Substitutions in a minibinder against the putative antitoxin YwqK

Target, bacterial YwqK: MFIKPKKERSKPKPKHSKQNIPKPHPDDPKYVRTKQMAQIGLDKLSRDYVIEHKKLTFLSWDYVTEHGKEFGYELWWDPCDGWFIYDNEEDVNYTGLMYELHEDCSLMYYAYIQDGLEEGVEVNFYPSGKLKSYSIYHKRKNIEIYYEWYENGKIKMHFDDKLKRWFHLDEEGYMLKKAERK

Starting binder: MSEDEKELERILDEALDEDPAIYIGLLSAIRRFISNFRREHGRDPEISELLELVKEYVRRERERR

The two are predicted to dock like this:
Amino acid sequence: MFIKPKKERSKPKPKHSKQNIPKPHPDDPKYVRTKQMAQIGLDKLSRDYVIEHKKLTFLSWDYVTEHGKEFGYELWWDPCDGWFIYDNEEDVNYTGLMYELHEDCSLMYYAYIQDGLEEGVEVNFYPSGKLKSYSIYHKRKNIEIYYEWYENGKIKMHFDDKLKRWFHLDEEGYMLKKAERK
Amino acid sequence: MSEDEKELERILDEALDEDPAIYIGLLSAIRRFISNFRREHGRDPEISELLELVKEYVRRERERR
């Protein structure tokens, strides 16, 4: 079945809100682990630090909606047919900027697509407008680098393919346990 | 929690332990599937419908590596 929905026109600007930052608890056994992990530069992985020191820049809502195509309306993805991003109007694998909107029409994400596959930068946002994740795709969906933050700006997940380094943390900075997965 | 929900959670946890790139890609795939499904069917997919996609995605990503 093939459906070609029309693009809707609803353009509120994203909102910006303040973060709440939980305090570390000095008597918690996890505090010792958080201290040890800080020695590996976790403070240099916070959202504000990474944006500033990696000099990240972002496309505006207006640019993205003017020059991109919206997934679910103009673009679709068929998991049974190679899982390429397909341009319904042009009847080809898409090359260009792709996006989706949250229910409040704030920007959910934008991503660059090359011949139907992610290539380059993908950026995701919370409904508040705060950066949720930043990733770089290379060679057909291979992830070169990935940052994901909690809404409060603390690092949640980081992956660096060149350094073969990754971790997944709770909001207090402790490593998440997966004891049930043996 | 339903049996399908438990299975989905297990697959996500296994993907994260195995390779964060598979996990990250899987979250993106789920988002796209849900968006497509809503446009096509006018409803959210059932967990069982989502689970079929998730299993196939993980299988293909493991083979690609």

All structures and binding outcomes here are computed predictions; none has been measured in an experiment.

1. Q: Binder Ile24, in helix 2, packs against the target's Ile143, Tyr146 and Met157. What does Ile24Pro do?

A: It is predicted to weaken binding, so the starting design remains the running best. Proline keeps Ile143 and Tyr146 but loses Met157. It probably covers this hydrophobic patch less well and may strain the helix.

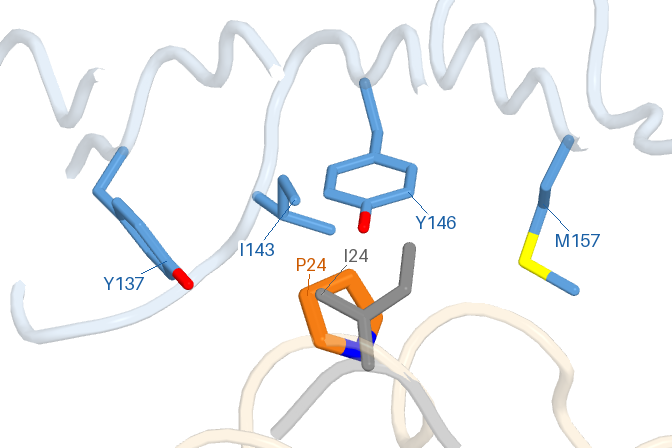
Ile24Pro beside target Ile143, Tyr146 and Met157, with the old side chain gray, the new one orange and target residues blue. Each close-up shows one of several predicted models, with close polar atoms joined by dashes; the text goes by what most predictions agree on, which may be fewer bonds.

2. Q: Binder Asp17 grazes target Arg181, while Arg32, Ser35 and Asn36 surround target Phe71 and bond to Glu118, Glu100 and the Trp77 backbone, respectively. How do Asp17Glu, Arg32Ala, Ser35Gly and Asn36Glu fare together?

A: Predicted affinity is lower. The salt bridge and both hydrogen bonds disappear, a plausible cause, though no single substitution can be blamed.

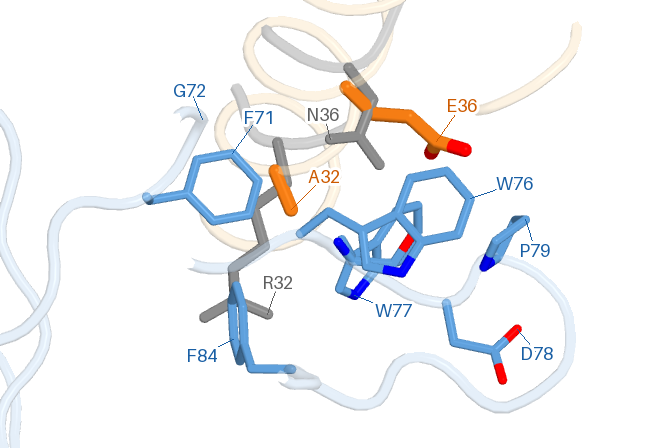
Arg32Ala and Asn36Glu near target Phe71, Trp76 and Trp77.

3. Q: Binder Asp13, in helix 1, has no lasting target contact. Does Asp13Glu matter?

A: Predicted affinity is about the same, and the mutant is set aside. Glutamate keeps the charge and likewise finds no partner.

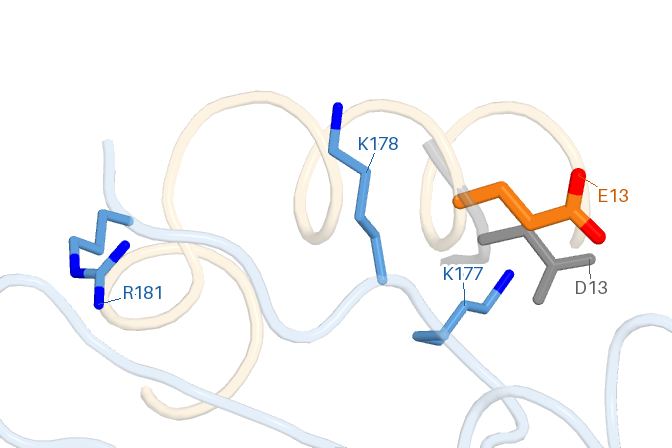
Asp13Glu with target Lys177, Lys178 and Arg181.

4. Q: Binder Ser35, in helix 2, rests on target Phe71 and hydrogen-bonds to Glu100. What follows from Ser35Thr?

A: It is expected to enhance affinity greatly, and becomes the running best. Threonine keeps both interactions, so the contacts alone do not explain the gain. Its extra methyl group may fit more snugly against Phe71 while steadying the hydroxyl.

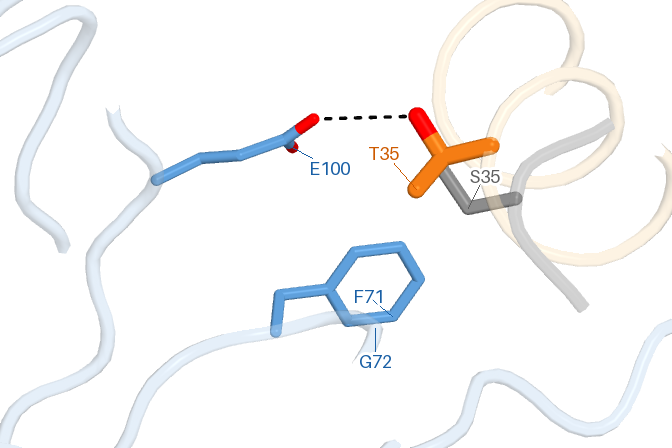
Ser35Thr beside target Phe71 and Glu100.

5. Q: Binder Lys6, in helix 1, lies clear of the target. What about Lys6Arg?

A: Predicted binding is essentially unchanged, so lysine stays. Arginine carries the same charge and makes no stable contact either.

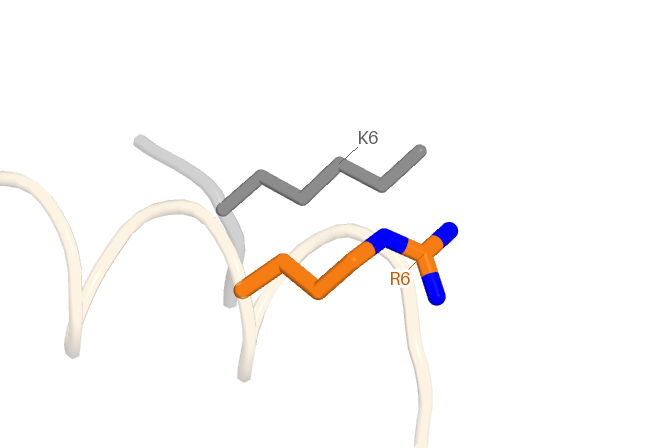
Lys6Arg, with no target residue near enough to draw.

6. Q: In binder helix 2, Gly25 brushes target Ile143, Ile30 has no partner, Thr35 engages Phe71 and Glu100, and Glu40 meets Trp76. What comes of Gly25Trp, Ile30Phe, Thr35Asn and Glu40Met?

A: The combination is expected to hurt. The tryptophan reaches target Tyr137, Arg140 and Lys141, but the binder shifts and Asn35 holds neither of threonine's interactions, which may outweigh the added packing.

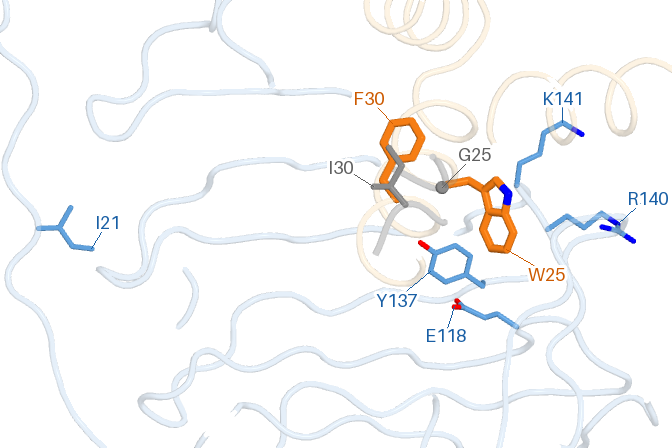
Gly25Trp and Ile30Phe, with target Tyr137, Arg140 and Lys141.

7. Q: In the running best, binder Asp13 skims target Lys178 and Arg181. How does Asp13Glu fare in this setting?

A: Again predicted affinity hardly moves, and aspartate stays. The longer side chain forms no lasting salt bridge with either residue.

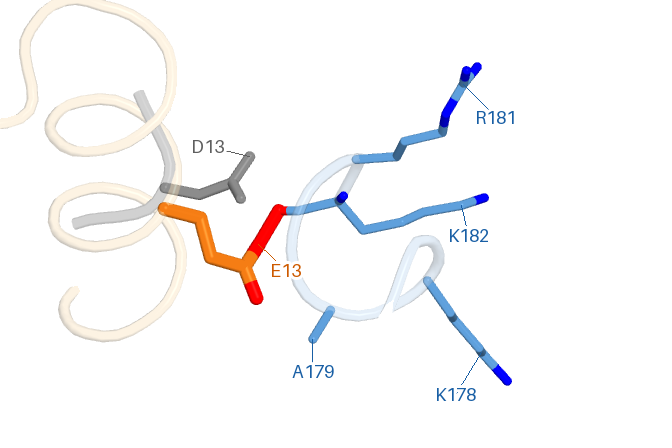
Asp13Glu near target Lys178 and Arg181.

8. Q: Binder Pro20, at the start of helix 2, lies against target Phe159 and Trp166. What is the effect of Pro20Ser?

A: The substitution is expected to reduce affinity. Serine keeps only Trp166, the binder moves, and its Ala21 also leaves Phe159. Proline's rigid, nonpolar ring probably suits these aromatics better.

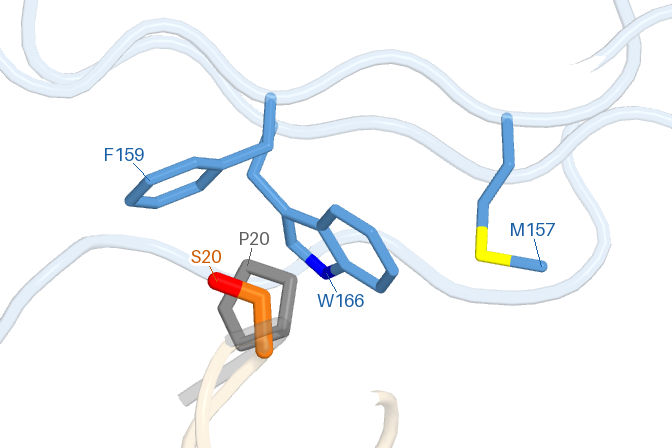
Pro20Ser beside target Phe159 and Trp166.

9. Q: Binder Glu9 has no partner, Ile24 covers the target's Ile143 patch, Ser28 grazes Glu118, and Arg60 bonds to the Cys80 backbone. What do Glu9Trp, Ile24Trp, Ser28Arg and Arg60Val do?

A: Predicted affinity is far lower. Trp24 spreads onto target Phe159 and Trp166, and Arg28 pairs with Glu118 and Glu122, yet Val60 loses its hold. The added bulk may displace the binder, whose Pro20, Ala21 and Arg31 all lose packing.

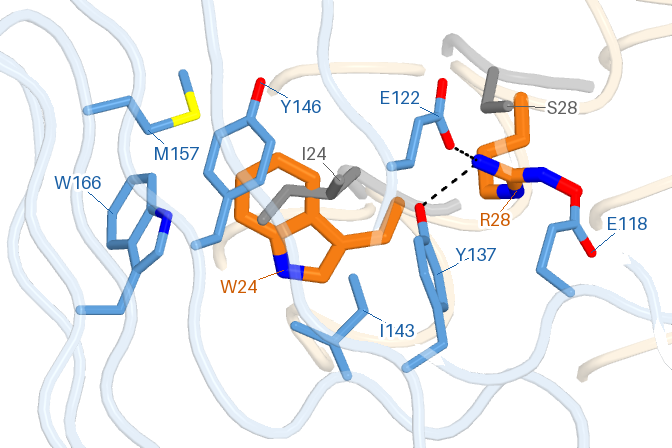
Ile24Trp and Ser28Arg among target Glu118, Glu122, Tyr146 and Trp166.

10. Q: Binder Leu8 is off the interface, while Leu16, Ala29 and Glu40 touch target Trp166, Trp77 and Trp76, respectively. How do Leu8Ile, Leu16Ile, Ala29Tyr and Glu40Lys perform?

A: They are predicted to weaken binding sharply. The tryptophan contacts survive and others appear, so the contacts give no clear explanation. The binder does shift, perhaps to accommodate the tyrosine.

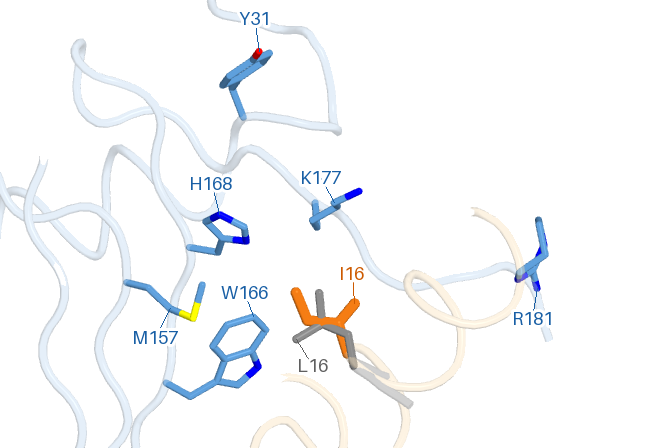
Leu16Ile near target Trp166, His168 and Lys177.

11. Q: Binder Pro20 meets target Phe159 and Trp166, Ile30 has no partner, Arg32 lies among aromatics and pairs with Glu122, and Tyr57 brushes Lys141. What results from Pro20Gln, Ile30Met, Arg32Lys and Tyr57His?

A: The mutant is expected to reduce affinity. Lys32 pairs with target Glu118 instead, and the binder shifts. Gln20 bonds to the Phe167 backbone but, like serine, gives up Phe159, which may contribute.

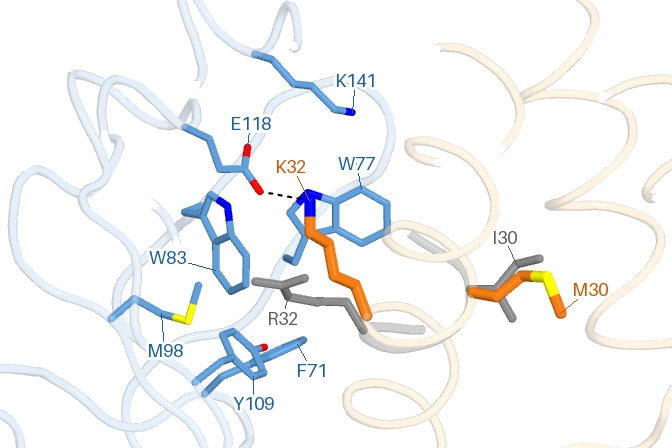
Arg32Lys and Ile30Met, with target Phe71, Trp77 and Glu118.

12. Q: Binder Arg32 packs against target Phe71, Trp77, Phe84 and Tyr109 and forms a salt bridge with Glu122. What does Arg32Asn do alone?

A: Predicted affinity stays about level, and the running best is unchanged. Asparagine settles against Phe71, Trp77 and Trp83. The salt bridge seems dispensable, although the shifted binder may compensate by linking its Asp13 to target Lys30 and Tyr31.

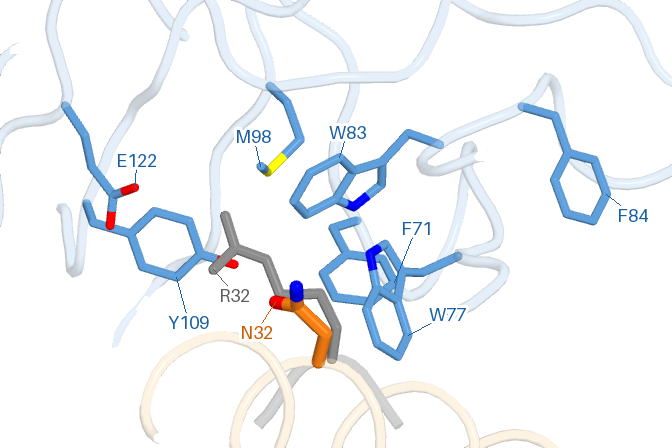
Arg32Asn among target Phe71, Trp77, Trp83 and Glu122.

13. Q: Binder Leu8 and Glu9 have no partners, Thr35 engages target Phe71 and Glu100, and Arg64 touches Lys141 and bonds to Asn142. What about Leu8Glu, Glu9Asp, Thr35Ile and Arg64Lys?

A: Together they are expected to hurt. Ile35 keeps Phe71 but has no hydroxyl for Glu100, Lys64 disengages, and binder Arg31 trades Glu122 for Glu100. Any of these could contribute.

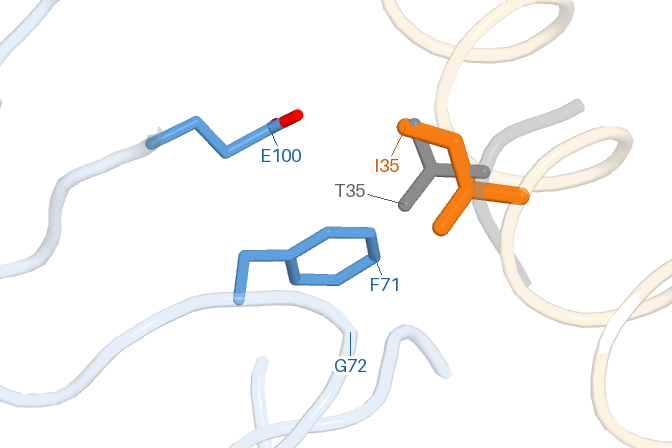
Thr35Ile beside target Phe71 and Glu100.

14. Q: Binder Asp19, in the loop before helix 2, makes no regular target contact. Does Asp19Glu change anything?

A: Predicted binding is much the same, so aspartate is kept. Glutamate is equally unengaged, and target Phe159 merely exchanges binder Ala21 for Ile24.

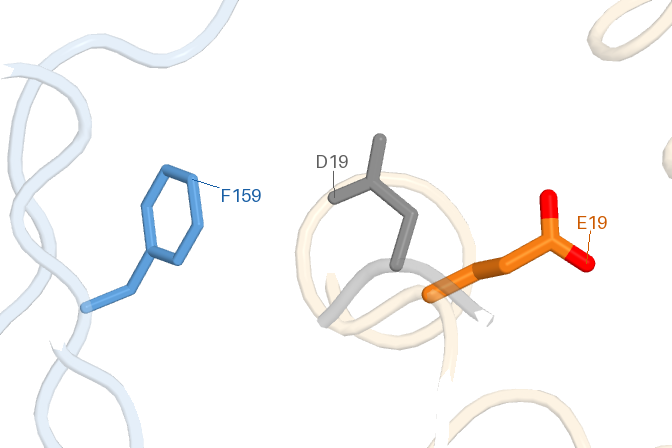
Asp19Glu with target Phe159.

15. Q: Binder Arg32 still sits among the target's aromatics, paired with Glu122. How does Arg32Ile fare?

A: It is predicted to weaken binding. Isoleucine keeps Phe71, Trp77 and Phe84 but loses Tyr109 and Glu122. Asparagine loses those too without penalty, so a branched, nonpolar side chain may simply fit this partly polar site poorly.

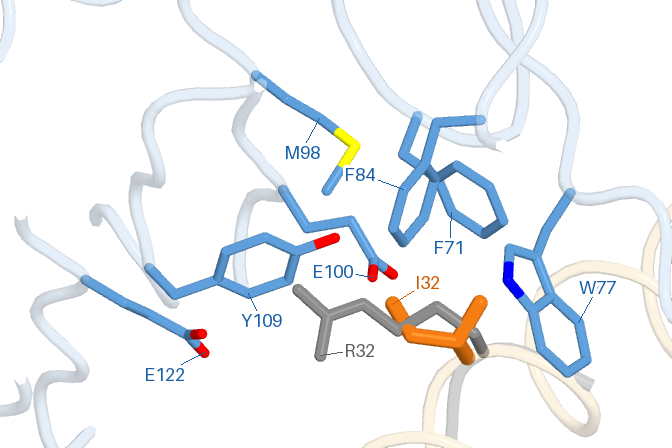
Arg32Ile near target Phe71, Trp77, Phe84 and Glu122.

16. Q: Binder Arg32 holds that same site, Asn36 touches target Phe71 and Trp76 and bonds to the Trp77 backbone, Leu53 meets Trp77 and Pro79, and Val54 has no partner. What do Arg32Asn, Asn36Gln, Leu53Phe and Val54Ala do?

A: Predicted affinity is higher, making this mutant the running best. Gln36 keeps the backbone bond and packs on both Trp76 and Trp77, while Phe53 offers a ring to Trp77 and Pro79. Since Arg32Asn alone is neutral, closer packing around Trp77 may be responsible, but the credit cannot be divided.

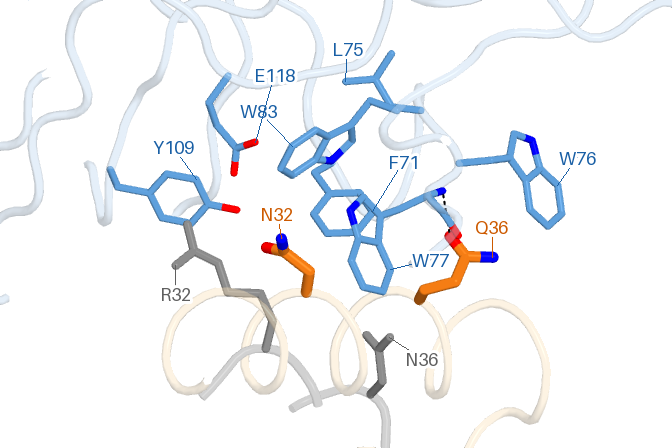
Arg32Asn and Asn36Gln beside target Phe71, Trp76 and Trp77.

17. Q: Binder Leu16, in helix 1, packs against target Trp166, His168 and Lys177. What follows from Leu16Ala?

A: Predicted affinity is little changed, and leucine stays. The binder shifts, with Ala16 touching His168 and bonding to Trp166 through its backbone, which may offset the lost packing.

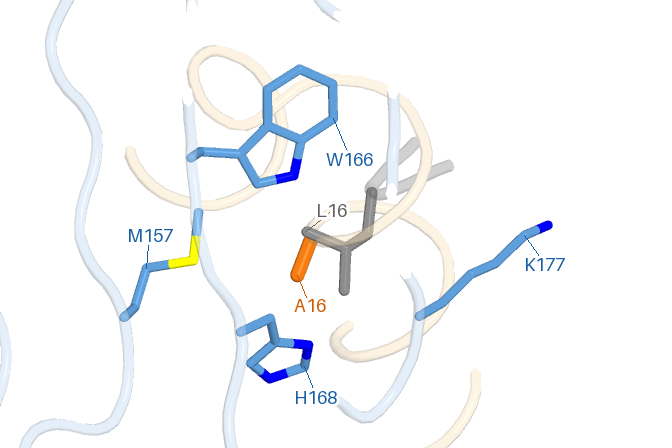
Leu16Ala near target Trp166, His168 and Lys177.

The best design overall is mutant 16, carrying Arg32Asn, Ser35Thr, Asn36Gln, Leu53Phe and Val54Ala. Its predicted affinity is far higher than the starting binder's, and its modelled interface is confident.

Final binder: MSEDEKELERILDEALDEDPAIYIGLLSAIRNFITQFRREHGRDPEISELLEFAKEYVRRERERR

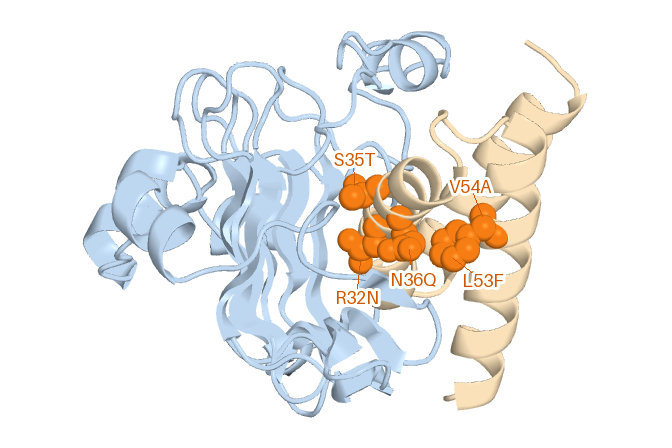
The final complex, with the target pale blue, the binder pale orange and side chains that differ from the start as orange spheres.

The predictions favor a binder whose helix 2 spans two aromatic-rich regions of the target. At one, binder Pro20 and Ile24 supply compact nonpolar surfaces for target Phe159, Trp166, Ile143, Tyr146 and Met157. At the other, threonine at binder position 35 gives the clearest gain, combining packing on target Phe71 with a hydrogen bond to Glu100. Binder position 32 accepts arginine or asparagine, while Gln36 and Phe53, favored as part of a set, pack around target Trp77. Binder Arg31 pairs with target Glu122, and Arg39 bonds to the backbone of Tyr73 and Leu75.

The predictions disfavor serine at binder position 20, proline at 24 and isoleucine at 32. Combinations that remove the hydroxyl at 35, or put large aromatics at 24, 25 or 29, also fare worse, even when they add contacts. Conservative substitutions at 6, 13 and 19 offer no predicted benefit.